# A nanobody against a Bacteroidota HTH cro/C1-type protein

The target is an HTH cro/C1-type domain-containing protein from Bacteroidota.

Target sequence: MTKISKEDNVFLKALGKRIRDIRKEKGFTQVELGDMIDMEKPNMNRLEKGGTNPTILTLKKICIALGITLDYLLLDLQQND

Starting nanobody, numbered sequentially along the chain: QVQLQESGGGLVQAGGSLRLSCAASERISDDYIIGWFRQGPGKEREFAAAIFLIEDFTYYADSVKGRFTISRDNDKNTVYLQMNSLKPDDTAVYYCAAVEWERSGNPQRPESYAYWGQGTQVTVSS

Nothing here is measured experimentally; all structures and effects on binding are computational predictions.

## The CDR3 loop

The first design mutates the binder from N to Y at position 106, in CDR3. Against the starting sequence, which serves as the template, the variant ties on predicted affinity. N106 pairs its backbone with that of target K26, packs on F28 and hydrogen-bonds to E32. Tyrosine gives up these bonds, but packs on target F28, E32 and M36 and bonds to D35. Binder Y59 also bonds to D35, while F52 and P107 lose some packing. Gains and losses seem to cancel, and the template stays.

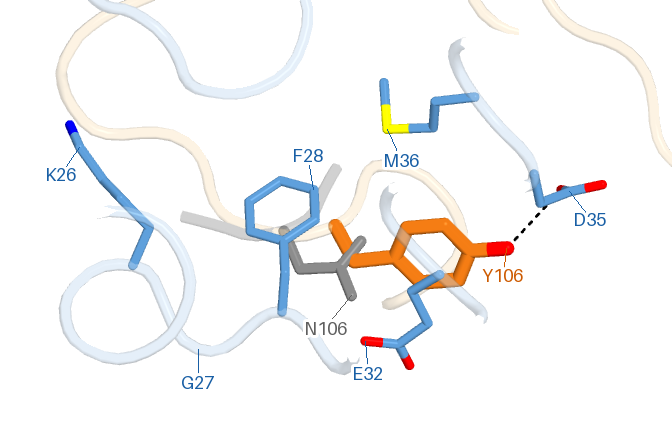
N to Y at position 106 near target K26, F28, E32, D35 and M36, with the old side chain gray, the new one orange and target residues blue. The close-ups each come from a single predicted structure, whose polar contacts are dashed; some don't hold up in repeat predictions, and the text doesn't count them.

Carrying S to P at position 104, the binder is expected to attach less firmly. Both residues only graze target K26, so the contacts do not explain the loss. Proline may restrict the loop unfavorably, and it is not kept.

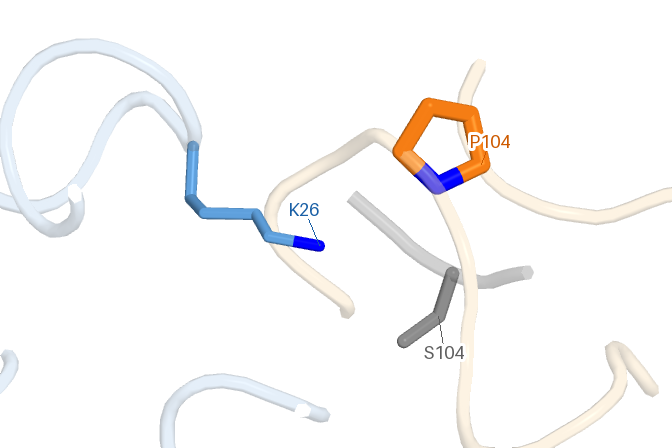
S to P at position 104 beside target K26, with the old binder laid onto the new pose.

The mutation E to L at position 102 is predicted to enhance affinity. The glutamate merely brushes target K26, G67 and T69, whereas leucine packs on I68. A charge with no firm partner gives way to a hydrophobic contact, which probably accounts for the gain. This design becomes the template.

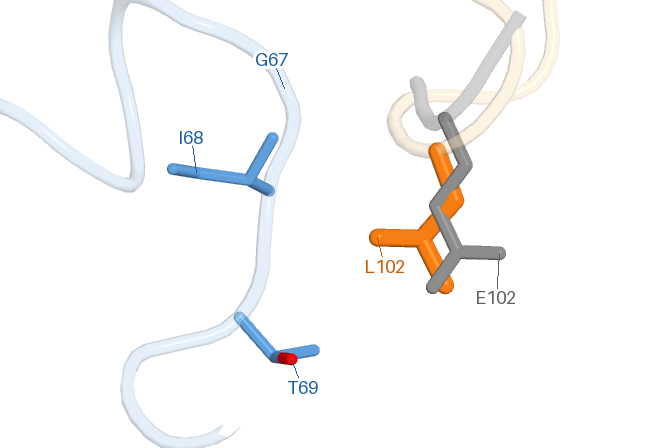
E to L at position 102, with target G67, I68 and T69.

The next design repeats N to Y at position 106, now alongside L102. In comparison to the template, it shows a loss of predicted affinity. Here N106 also bonds to the backbone of target G27, so there is more to lose. Tyrosine again trades hydrogen bonds for packing, this time without bonding to target D35, although binder Y59 does so. A backbone bond to target K26 also passes from binder S104 to L102. A mutation's effect can evidently depend on its neighbors, and N106 stays.

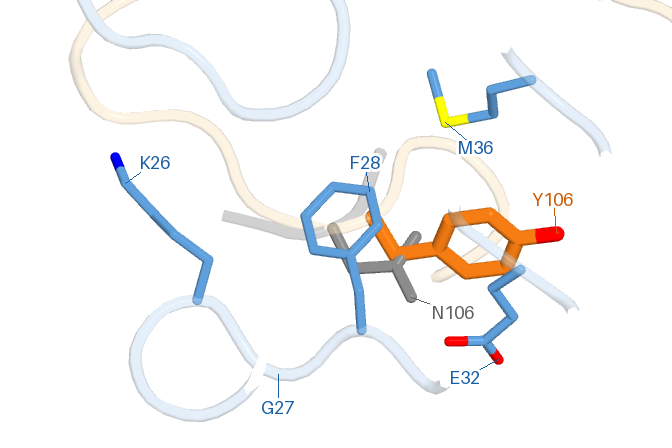
N to Y at position 106, with target K26, G27, F28, E32 and M36.

## CDR2 and the far side of CDR3

For F to Y at position 52, in CDR2, the prediction is an affinity gain. The ring keeps its packing on target M36, I64 and A65, and the added hydroxyl bonds to the backbone of A65. Binder W101 also picks up target T69. Adding a polar bond without sacrificing hydrophobic contact is the likely benefit, and Y52 joins L102 in the template.

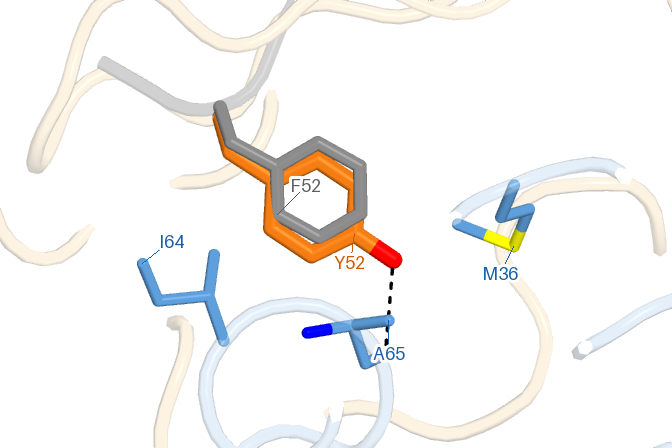
F to Y at position 52, with target M36, I64 and A65.

The following design combines F to L at position 57, N to D at position 106 and Q to L at position 108. Against the template, it loses heavily on predicted affinity. In the template, F57 rests on target M36, N106 bonds to K26, G27 and E32, and Q108 skims E32. The variant cannot be placed reliably, so its contacts are unknown. Aspartate might be repelled by target E32, but no single mutation can be blamed, and the set is dropped.

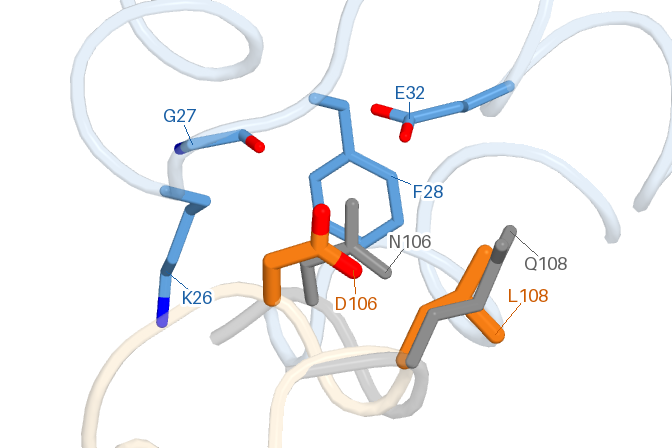
N to D at position 106 and Q to L at position 108 near target K26, G27, F28 and E32, with the variant laid onto the earlier pose.

Carrying F to W at position 57, the binder is expected to attach about as firmly as before. The larger ring extends the packing from target M36 to I64 and A65, yet the wider contact brings no clear return. The template keeps F57.

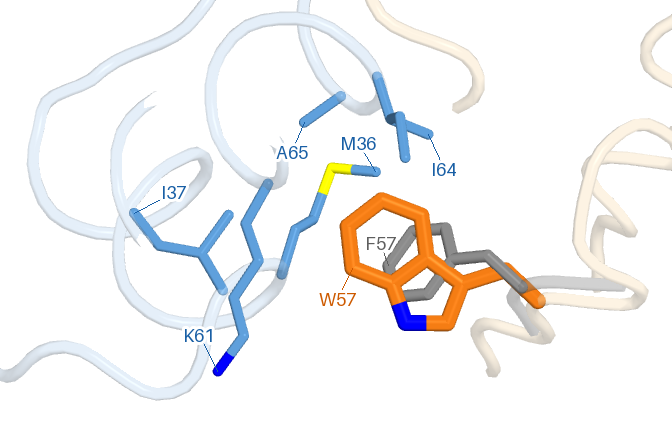
F to W at position 57, with target M36, I37, K61, I64 and A65.

The CDR3 mutation R to K at position 103 is essentially neutral for computed affinity. Neither side chain makes lasting contact with the target, and the positive charge is conserved. R103 remains.

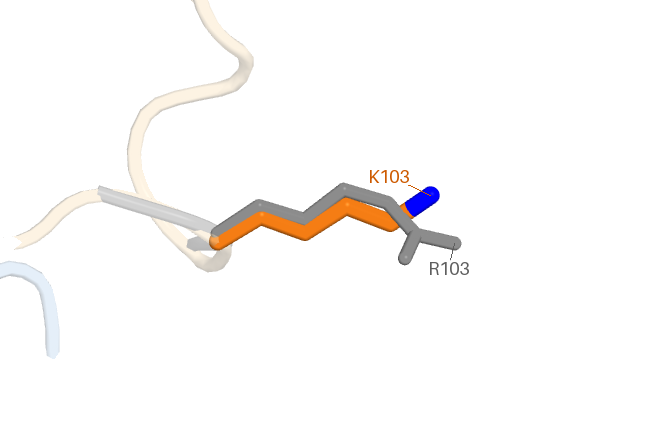
R to K at position 103, with no target residue close enough to be drawn.

In comparison to the template, the binder carrying P to D at position 107 shows a large loss of predicted affinity. Proline packs on target F28 and M36, while the variant has no dependable binding pose. A carboxylate is a poor match for these nonpolar side chains, and the loop may also need proline's rigidity. P107 stays.

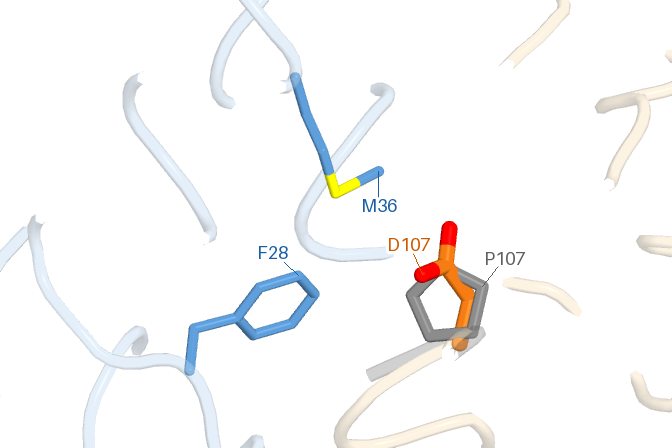
P to D at position 107 near target F28 and M36, with the variant laid onto the earlier pose.

For R to Y at position 109, the prediction is little change in affinity. Arginine forms a salt bridge with target E32; tyrosine hydrogen-bonds to the same residue and packs against it. The acid appears to accept either partner, and the template retains R109.

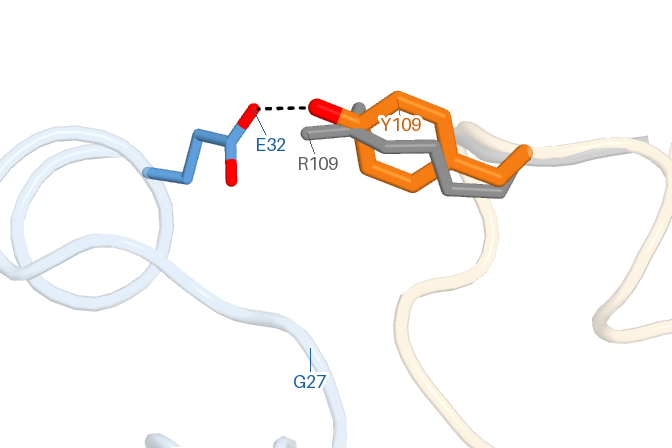
R to Y at position 109, with target G27 and E32.

## CDR3 between target F28 and I68

Against the template, the variant with L to S at position 102 loses on predicted affinity. Its backbone bonds to target K26, but the packing on I68 disappears. The small polar side chain seems unable to replace leucine's hydrophobic contact, so L102 is kept.

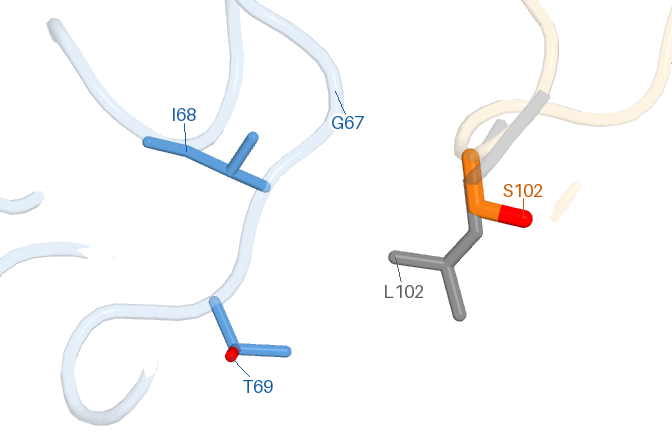
L to S at position 102, with target G67, I68 and T69.

Carrying P to S at position 107, the binder is expected to attach far less firmly. As with aspartate, no credible pose emerges. Since serine is uncharged, charge alone cannot explain both results. Loss of the proline ring, with its packing on target F28 and M36 and its restraint on the backbone, is the likelier common cause. The template is unchanged.

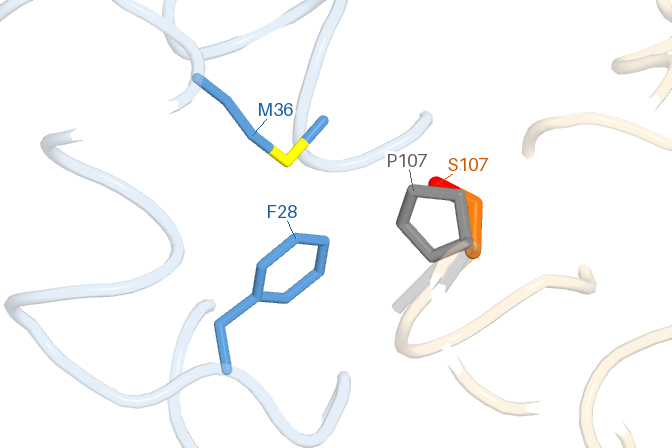
P to S at position 107 near target F28 and M36, with the variant laid onto the earlier pose.

The mutation G to D at position 105 is predicted to reduce affinity. Glycine lies lightly against target K26 and F28. Aspartate packs on K26 without forming a salt bridge, and contact with target T69 shifts from binder W101 to L102. These changes do not clearly explain the loss; the loop may need glycine's conformational freedom. G105 remains.

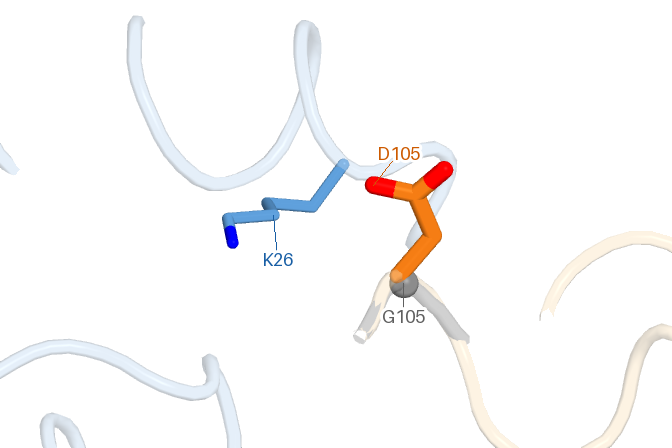
G to D at position 105, beside target K26.

In comparison to the template, the binder carrying L to V at position 102 shows a loss of computed affinity. Valine only grazes target K26 and G67 and no longer packs on I68. Hydrophobic character therefore seems insufficient without leucine's reach, and leucine stays.

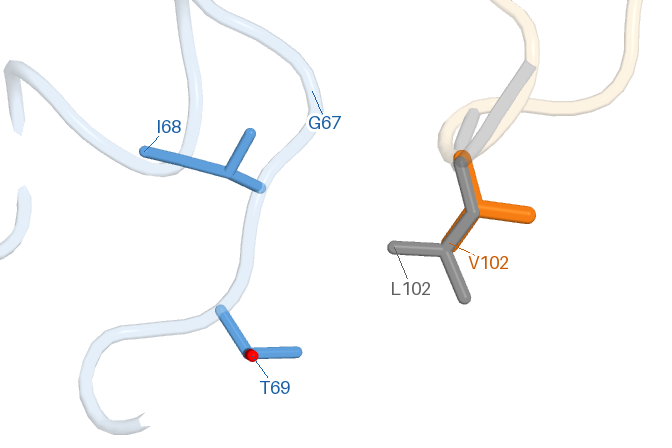
L to V at position 102, with target G67, I68 and T69.

For S to D at position 104, the prediction is a large affinity loss. Serine's backbone bond to target K26 is replaced by a salt bridge, and the backbone of binder R103 now bonds to K26. Meanwhile, binder W101 loses target T69 and P107 loses target M36. The new ion pair may pull the loop away from more valuable packing. As with proline here, a disturbed loop is a plausible cause, and S104 is retained.

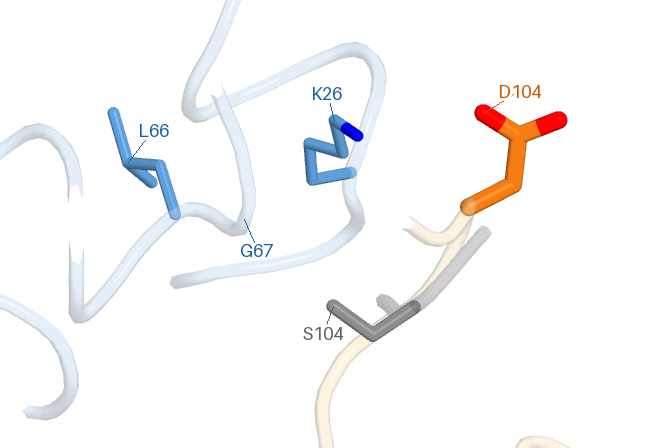
S to D at position 104, with target K26, L66 and G67.

## CDR2 and CDR3 around target M36 and I64

The next design combines Y to F at position 52, L to T at position 102 and Q to R at position 108. Against the template, it loses on predicted affinity. F52 lacks both the bond to and the packing on target A65. T102 exchanges packing on target I68 for a backbone bond to K26, and R108 packs on target E32 without a salt bridge. The first two changes remove contacts linked to earlier gains, but their shares of the loss cannot be separated. None of the three is adopted.

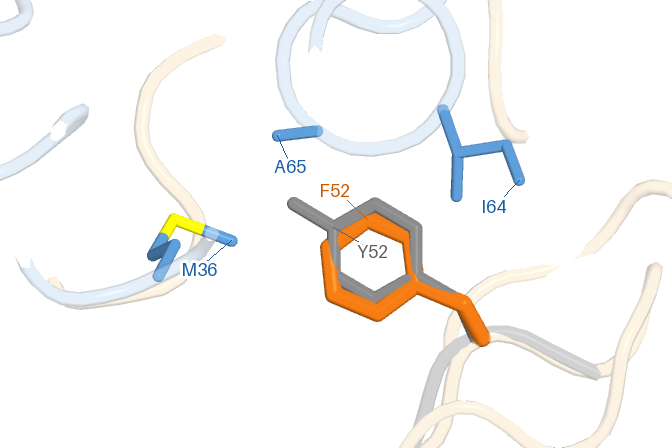
Y to F at position 52, with target M36, I64 and A65.

Carrying E to V at position 55, F to W at position 57 and Q to L at position 108, the binder is expected to attach more firmly. V55 gives up a salt bridge with target K60 but still packs on I64. W57 leaves target M36 for I37, K61 and I64, while L108 packs on target E32 and M36, where glutamine scarcely touched E32. Binder Y59 gains a bond to target D35, although Y52 loses M36 and W101 loses T69. Better nonpolar coverage may outweigh the lost ion pair, but the credit belongs to the set. All three enter the template.

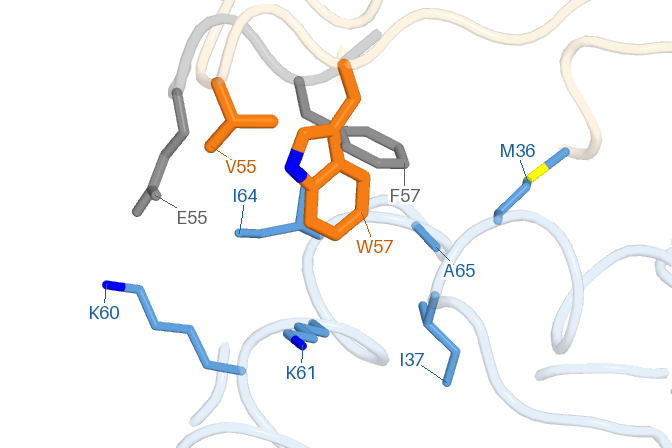
F to W at position 57 and E to V at position 55, with target M36, I37, K60, K61, I64 and A65.

The combination of I to L at position 28, W to F at position 57 and W to L at position 101 is predicted to reduce affinity sharply. Binder position 28, in CDR1, has no stable target contact either way, and F57 falls back onto target M36. W101 bonds to the backbone of target I64 and packs on I64, G67 and I68, whereas leucine keeps only G67. Losing the broad indole ring and its hydrogen-bond donor is the likeliest cause, though it is not tested alone. The template stands.

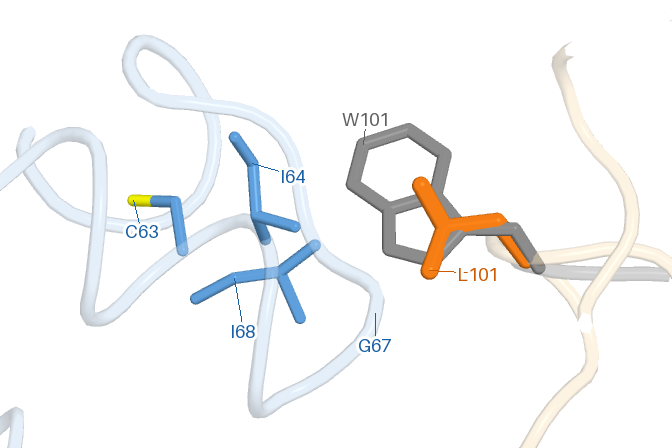
W to L at position 101, with target C63, I64, G67 and I68.

In comparison to the template, the binder carrying only W to F at position 57 shows no clear change in predicted affinity. The ring trades target I37, K61 and I64 for M36. Binder Y52 regains M36 and W101 regains T69, while L108 loses M36. W57 is kept, but this second tie between the two rings suggests that the earlier gain comes from V55, L108 or both. It also strengthens the suspicion that replacing W101 causes the preceding loss.

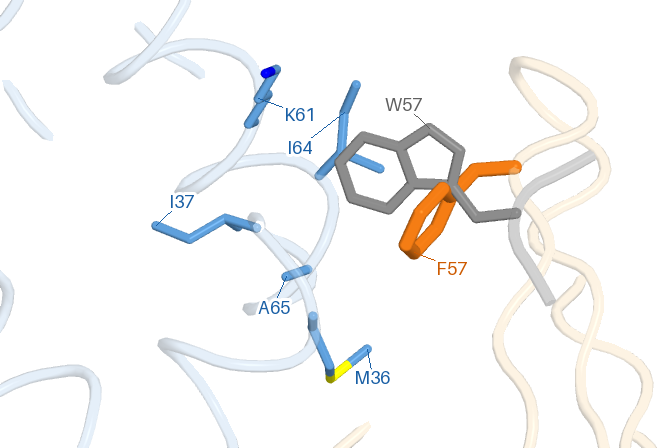
W to F at position 57, with target M36, I37, K61, I64 and A65.

## The whole interface

The best design carries Y52, V55, W57, L102 and L108. Its predicted binding is far better than that of the starting nanobody, and its interface is modelled with confidence.

Final sequence: QVQLQESGGGLVQAGGSLRLSCAASERISDDYIIGWFRQGPGKEREFAAAIYLIVDWTYYADSVKGRFTISRDNDKNTVYLQMNSLKPDDTAVYYCAAVEWLRSGNPLRPESYAYWGQGTQVTVSS

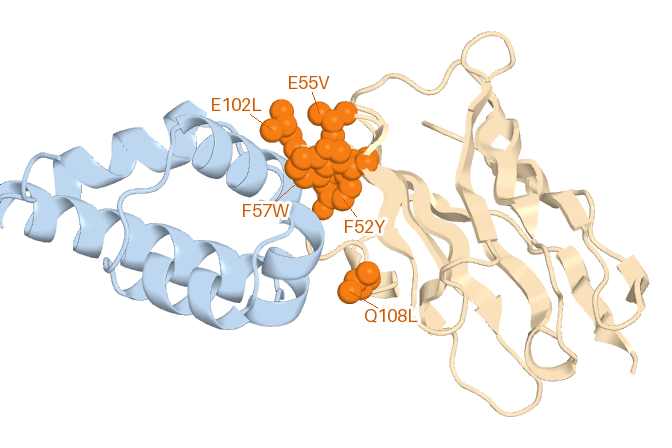
The final complex, with the target pale blue, the binder pale orange and side chains that differ from the start as orange spheres.

The predictions favor nonpolar packing around target F28, M36, I64 and I68, secured by hydrogen bonds to the target backbone. In CDR2, they favor tyrosine at 52 to bond to target A65, and accept either phenylalanine or tryptophan at 57, with Y59 lying on target D35 and M36. Valine at 55 and leucine at 108 are favored together, though their separate contributions are unknown.

In CDR3, the models favor tryptophan at 101 against target I64, leucine at 102 to reach I68, and proline at 107 on F28 and M36. Asparagine at 106 ties the loop to target K26, G27 and E32, while either arginine or tyrosine at 109 can partner E32. The predictions argue against shortening residue 102, replacing P107, placing proline at 104, or putting aspartate at 104 or 105, even where a salt bridge to target K26 forms.